The target is a peptidoglycan-binding protein from Streptomyces: MTTRLGLLAAAVAVITGGLSTTADASPAAATLQYGSQGYGVKCVQEAVNDWAWRTGRGWPLSVDGGFGSGTRTWVKKFQSASGVSADGVVGQQTGNSVLANLQGDSTWRHDCYDYVPSTHG

The starting binder is a nanobody: QVQLQESGGGVVGPGGSLRLACAFSGRTSSIIIMAWFRQTPGEERDFVAAIKMSSGTTSYGDFVEGRFTITRDNAKNTVNLQMNFLKPEDTADYYCAAAVRITEYATKHYWGQGTQVTVSS

Here is the predicted structure of the unmutated complex.
């Protein structure tokens, strides 16, 4: 889905010589927050569930791709446990933790890298 | 669709025991997790216990401290929560929940109506 934000990557401003001047941030997947929908939200919900299971908090979220109030509440809990700002908004820092907590099918995990904002490049 | 019916709640003194049961029916082969949560008025639901239906692996909330045991009876399509050494703090409505896989990358939660547990001297 997606794809529309690749425009910044084109700024290959003058990369010359043997020194890499870019540790490219991955193309920014859209920030995920209350009201967001889609596969990125499913990835967040699954990762939060995986984390919740491992830490004795159950399997709290439907994986439905809708970022509602229940998802926001649990993202805040996940953020607090991950040492990032608990604002309920999945930007690059939270996204790094989301991707680190996915434990499911390897194919599904690879797909999530394209839909969750992160600093992975 | 999955239907859940709890039973076994009641009144018991401190240190006592109760056994809750949750009968589940409908599309039961799609259930991936059965769980118990509890809630007191004005508070969020707390995770009590869960069991993964495929592996039998269990998880418990920290406050359980080894006092509760979740089990399943595949012949009767029930999950049970044996609660021992009950404390006044365990007083709550106890809810059975099922996480049901509806597609490869989607799940939905179903909830029972709840059963009251009261621990009083």
């Amino acid at each position: 889905m997606t794809t529309r934000l690749g425009l910044l990557a084109a700024a290959v401003a003058v990369i010359t010589g043997g020194l890499s001047t870019t540790a490219d941030a991955s193309p920014a997947a859209a920030t995920l927050q209350y009201g967001s929908q889609g596969y990125g939200v499913k990835c967040v919900q699954e990762a939060v569930n995986d984390w919740a299971w491992r830490t004795g908090r159950g399997w709290p979220l439907s994986v439905d791709g809708g970022f509602g109030s229940g998802t926001r509440t649990w993202v805040k809990k996940f953020q607090s446990a991950s040492g990032v700002s608990a604002d309920g908004v999945v930007g690059q820092q939270t996204g790094n933790s989301v991707l680190a907590n996915l434990q499911g099918d390897s194919t599904w995990r690879h797909d999530c890298y394209d839909y969750v904002p992160s600093t992975h490049g | 669709q999955v239907q859940l019916q709890e039973s076994g709640g009641g009144v018991v003194g401190p240190g006592g025991s109760l056994r809750l049961a949750c009968a589940f029916s409908g599309r039961t082969s799609s259930i991936i997790i059965m769980a118990w949560f509890r809630q007191t008025p004005g508070e969020e639901r707390d995770f009590v216990a869960a069991i993964k239906m495929s592996s039998g692996t269990t998880s418990y909330g920290d406050f359980v401290e080894g006092r509760f045991t979740i089990t399943r009876d595949n012949a009767k399509n029930t999950v049970n929560l044996q609660m021992n050494f009950l404390k006044p703090e365990d007083t709550a409505d106890y809810y059975c929940a099922a996480a049901v896989r509806i597609t490869e990358y989607a799940t939905k939660h179903y909830w029972g109506q709840g059963t009251q547990v009261t621990v009083s001297s």

Numbering is sequential along each chain, not by an antibody scheme. Every structure and outcome here reflects a prediction model's view of the interface, not an experiment.

The site spans the target's loop from G56 to D64 and nearby helical residues, including Y39, W53, K77 and W108. The binder's CDR1 and CDR2 loops meet target W53, while CDR3 follows the target loop and reaches W108. In the binder's framework, F47 rests against target G56, R57 and G58, and E44 forms a salt bridge with target K77. Each step alters the working design, the best binder so far.

Q: True or false: changing T to A at position 107 leaves predicted binding about equal?

A: False; it is far worse. This CDR3 threonine hydrogen-bonds to the backbone of target V63 through both its backbone and its side chain. Alanine lacks the hydroxyl, which may be why no reliable pose emerges.

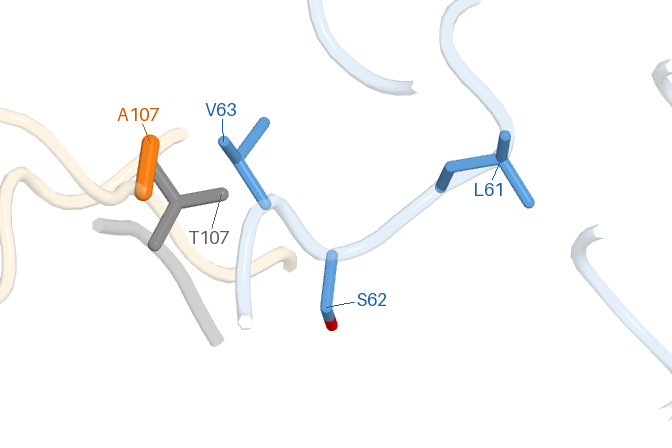
T to A at position 107 near target L61, S62 and V63, with the old side chain gray, the new one orange and target residues blue. Each close-up shows one of several predicted models, with close polar atoms joined by dashes; the text follows the consensus of the predictions, so the two can differ.

Q: Would I to A at position 33 be a predicted gain or loss?

A: A large loss. In CDR1, I33 lies against target W53 and W59. The variant cannot be placed with confidence, probably because alanine is too short to cover these rings.

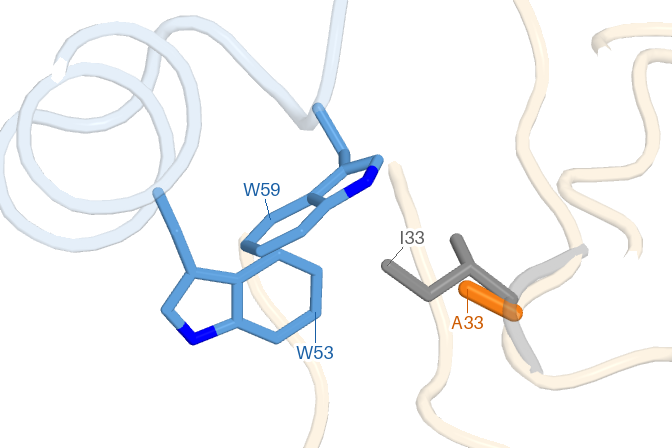
I to A at position 33, overlaid on the earlier pose, with target W53 and W59.

Q: Does K to F at position 52 improve the modelled fit?

A: No, predicted binding worsens sharply. K52 in CDR2 leans on target W53, and the variant's placement is uncertain. A rigid ring may not fit where a flexible chain does.

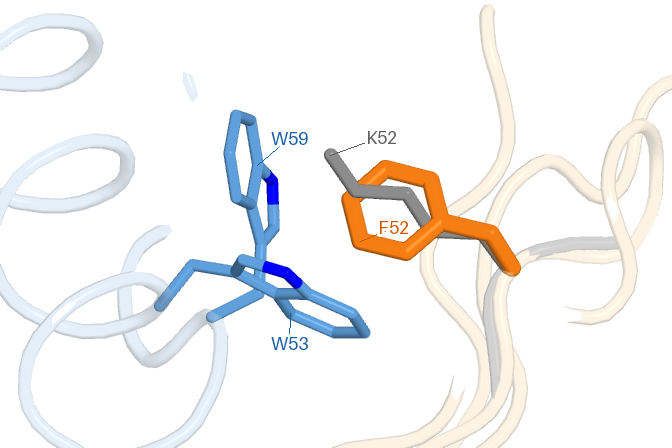
K to F at position 52, overlaid on the earlier pose, with target W53 and W59.

Q: Which is predicted to bind more strongly, T to M at position 58 or the working design?

A: The variant, which becomes the working design. Either residue at this CDR2 position only grazes target W53, so the contacts do not explain the gain.

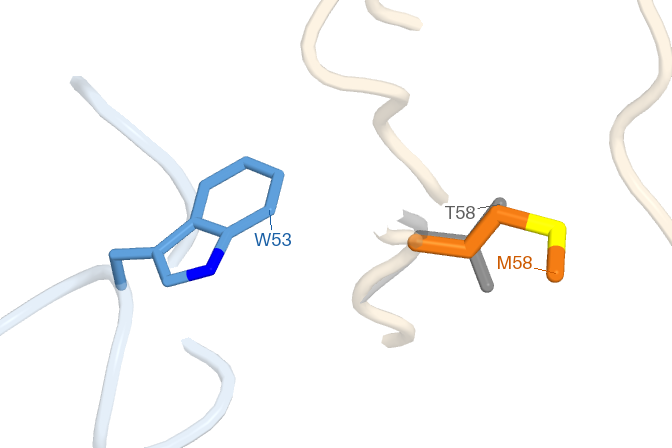
T to M at position 58 beside target W53.

Q: True or false: S to W at position 59 makes little difference to predicted binding?

A: False; it is far worse. The small CDR2 serine sits against target W53. With tryptophan no dependable pose is found, suggesting too little room for so large a ring.

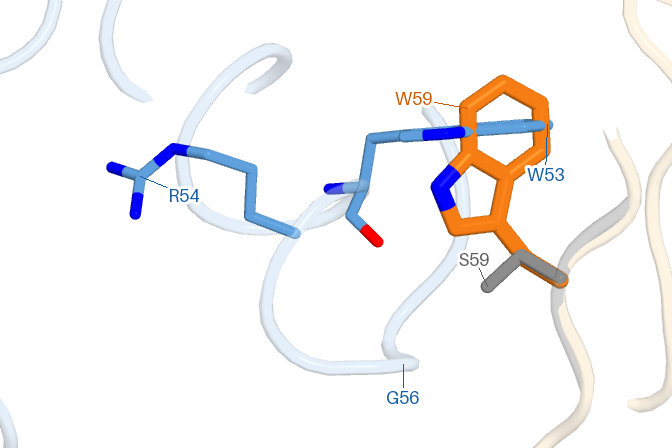
S to W at position 59, overlaid on the earlier pose, with target W53, R54 and G56.

Q: Would T to I at position 57, with K to T at position 108, be a predicted gain or loss?

A: Neither, and the pair is not kept. Before and after, position 57 in CDR2 only brushes target W53, and position 108 in CDR3 only brushes target S62.

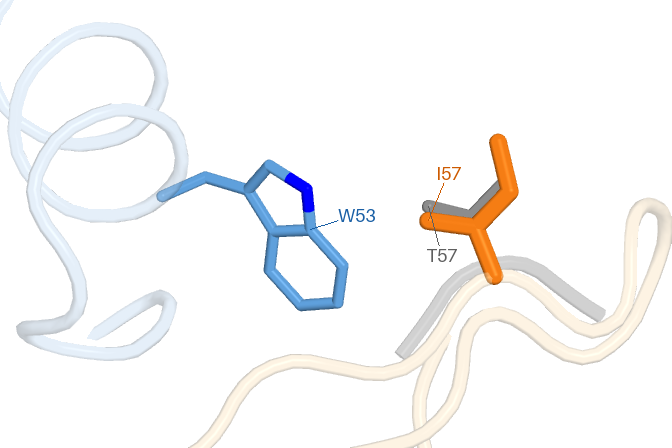
T to I at position 57 beside target W53.

Q: Does H to T at position 109 improve complementarity?

A: No, predicted binding falls steeply. H109 in CDR3 hydrogen-bonds to target S62 and the backbone of target W59, and lies against W59 and L61. Threonine retains only the bond from its own backbone to S62, perhaps because its hydroxyl cannot reach far enough.

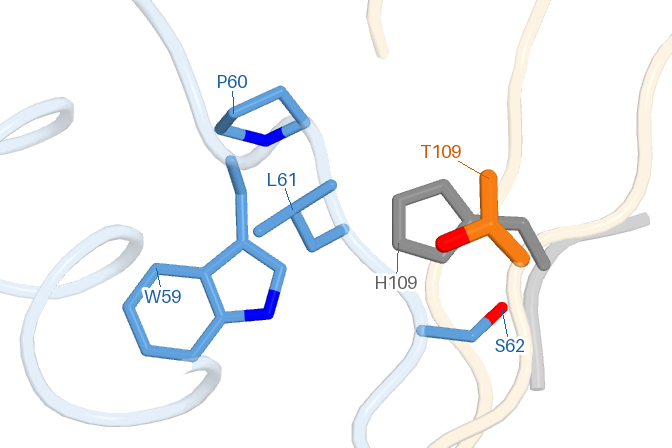
H to T at position 109 with target W59 through S62.

Q: Rank Y to E at position 105 against the working design: which is expected to bind better?

A: The working design, by far. Y105 in CDR3 nestles against target Y39 and W108. Glutamate likely suits this aromatic patch poorly, and the variant has no trustworthy pose.

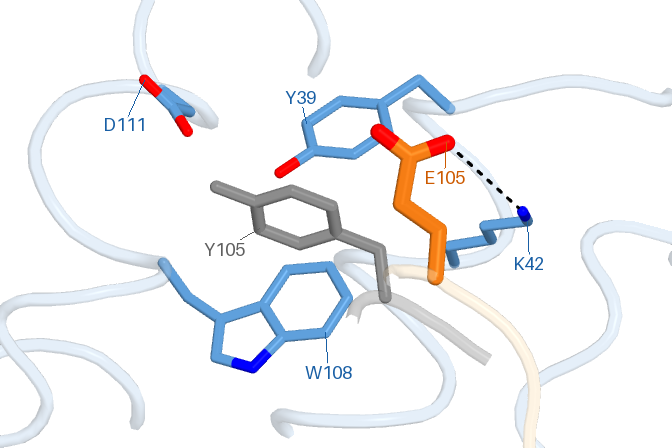
Y to E at position 105 with target Y39, K42, W108 and D111.

Q: True or false: H to E at position 109 leaves predicted binding about the same?

A: False; it is much weaker, and the binder's placement is unresolved. Charged glutamate cannot donate a hydrogen bond, as histidine appears to do to the backbone of target W59.

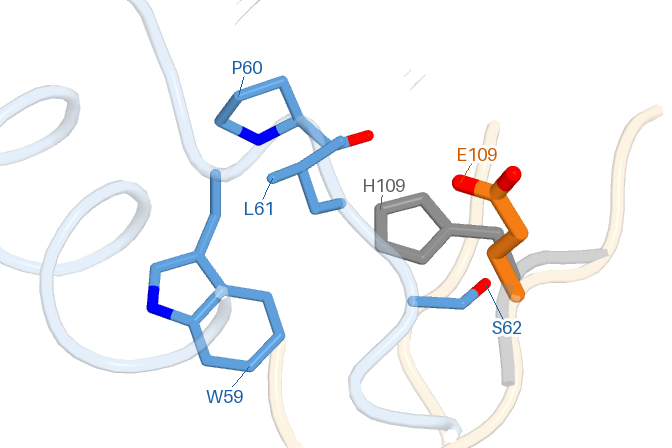
H to E at position 109, overlaid on the earlier pose, with target W59 through S62.

Q: Would S to Y at position 59, with A to V at position 106, help or hurt predicted binding?

A: It hurts greatly, leaving no reliable pose. Binder S59 contacts target W53, while A106 in CDR3 skims target K42 and V63. Crowding by a ring at 59 would match the tryptophan result, but valine may contribute.

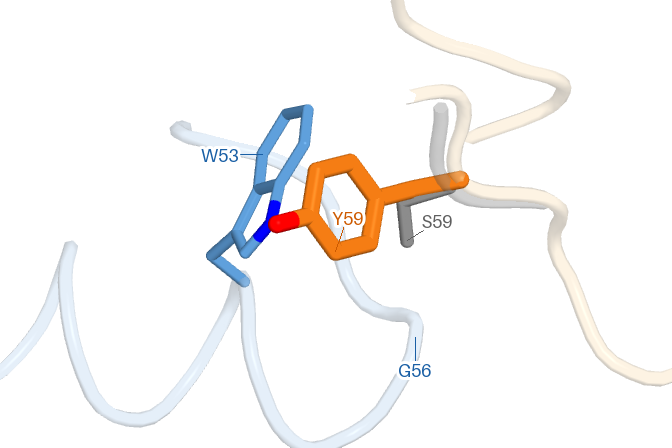
S to Y at position 59, overlaid on the earlier pose, with target W53 and G56.

Q: Does T to E at position 57, with Y to H at position 105, improve the fit?

A: Yes, predicted binding improves, and both changes join M58 in the working design. Where threonine hardly reaches target W53, E57 lies against it and forms a hydrogen bond, plausibly with the ring NH. Binder H105 keeps a ring against target Y39 and W108. Neither change can be credited alone.

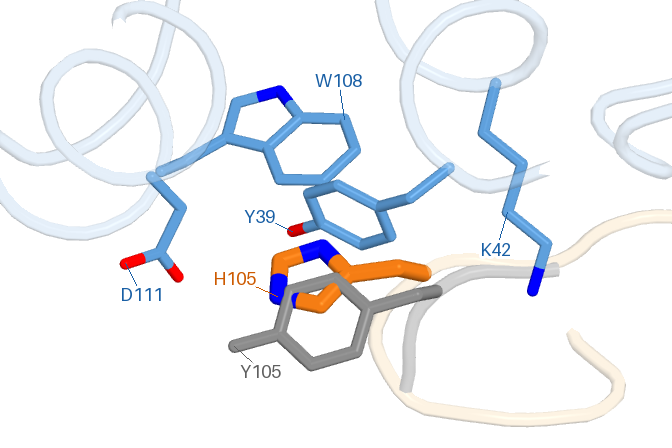
Y to H at position 105 with target Y39, K42, W108 and D111.

Q: Which has stronger predicted binding, the working design or S to D at position 59 with T to Q at position 107?

A: The working design. Binder D59 adds contact with target G56 and a hydrogen bond to the G58 backbone. Binder Q107 gains bonds to target E46 and W59 but loses the side-chain bond to V63. That loss may outweigh the additions, though the two changes are not separated.

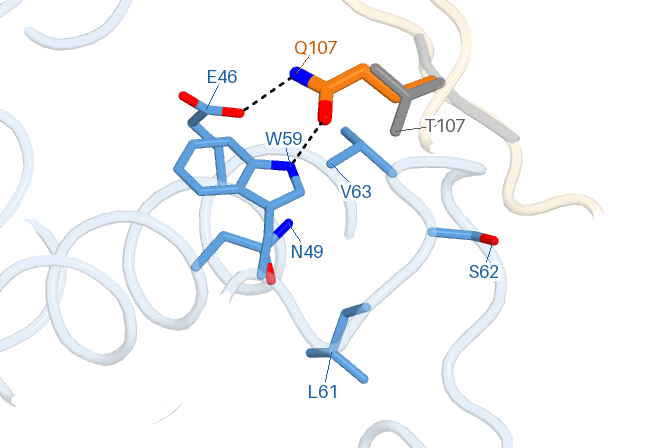
T to Q at position 107 with target E46, W59 and V63.

Q: True or false: T to A at position 107, with H to F at position 109, preserves predicted binding?

A: False; it is far worse. Both new residues touch target W59 and keep their backbone bonds, but the side-chain hydrogen bonds vanish, and nonpolar contact seems a poor substitute. Binder E104 also comes near target D105, a possible repulsion.

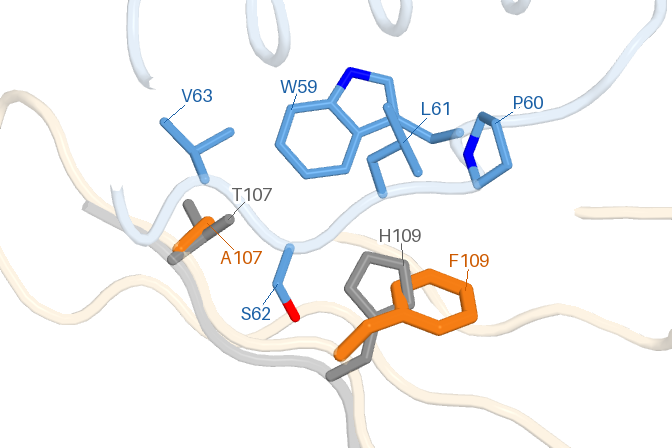
T to A at position 107 and H to F at position 109 with target W59 through V63.

Q: Would T to Y at position 107 be a predicted gain or loss?

A: A loss. Tyrosine keeps the backbone pairing with target V63 and rests against it, but threonine's side-chain bond is gone. Its own hydroxyl is presumably too far out to take over.

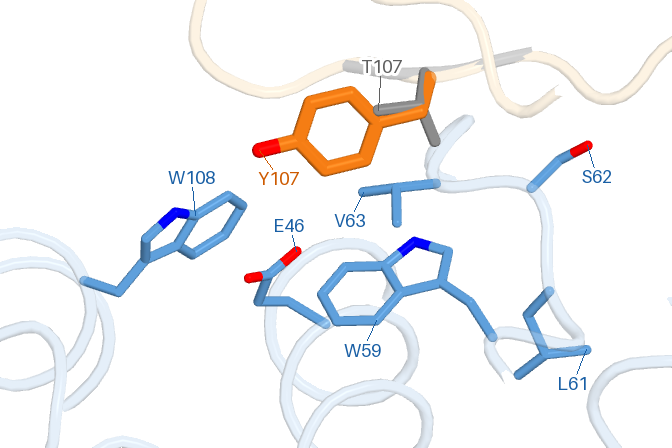
T to Y at position 107 with target E46, W59, V63 and W108.

Q: Does I to Y at position 32, with S to L at position 59, improve complementarity?

A: No, predicted binding is about unchanged, and the working design stays. Y32 in CDR1 makes fuller contact with target W59, and binder L59 reaches target G56 as well as W53. The extra contact brings no evident benefit.

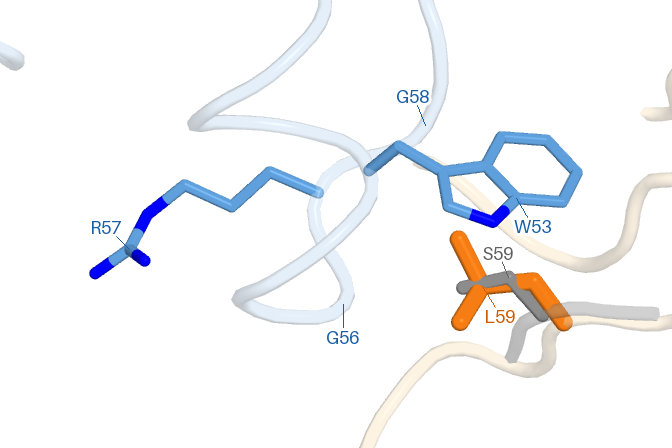
S to L at position 59 with target W53, G56, R57 and G58.

Q: Rank H to N at position 109 against the working design: which is predicted to bind more strongly?

A: The variant, and the change is kept. Asparagine gives up histidine's packing and side-chain bond to target S62, but bonds to the backbones of both target W59 and P60. Its amide can donate two hydrogen bonds, which may suit this loop.

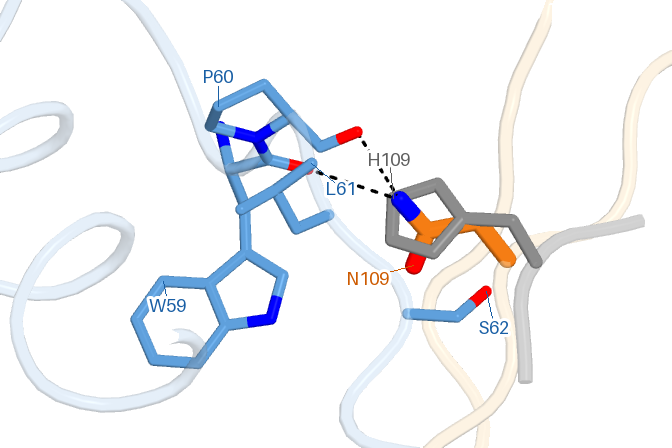
H to N at position 109 with target W59 through S62.

Q: True or false: N to M at position 109 leaves predicted binding about equal?

A: False; it is worse. Methionine lies against target W59 and L61 but loses the bonds to the W59 and P60 backbones, again suggesting that hydrogen bonding matters more here than packing.

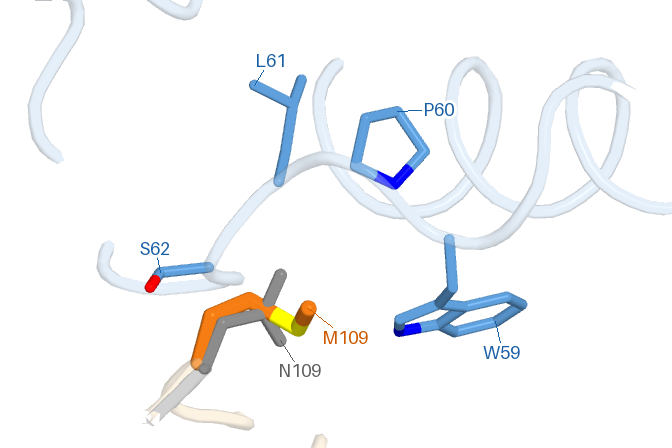
N to M at position 109 with target W59 through S62.

The best design carries E57, M58, H105 and N109. Its interface is confidently modelled, and it is predicted to bind far better than the start: QVQLQESGGGVVGPGGSLRLACAFSGRTSSIIIMAWFRQTPGEERDFVAAIKMSSGEMSYGDFVEGRFTITRDNAKNTVNLQMNFLKPEDTADYYCAAAVRITEHATKNYWGQGTQVTVSS

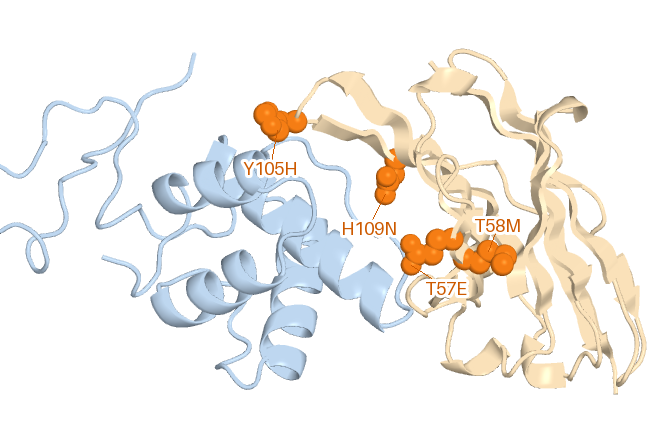
The final complex, with the target pale blue, the binder pale orange and side chains that differ from the start as orange spheres.

The predictions favor a binder that covers the target's aromatic residues and hydrogen-bonds to its loop backbone. Around target W53, that means hydrophobic I33, flexible K52 and a non-aromatic residue at 59. Binder M58 helps for unclear reasons, and E57 is favored together with H105, whose ring meets target Y39 and W108. Along the target loop, the preferred binder residues are compact hydrogen-bond donors: threonine at 107, and asparagine ahead of histidine at 109. The framework contacts of E44 and F47 persist but are untested.

The predictions argue against alanine at 33, phenylalanine at 52, large rings at 59, glutamate at 105 or 109, and trading the side-chain hydrogen bonds at 107 and 109 for nonpolar contact.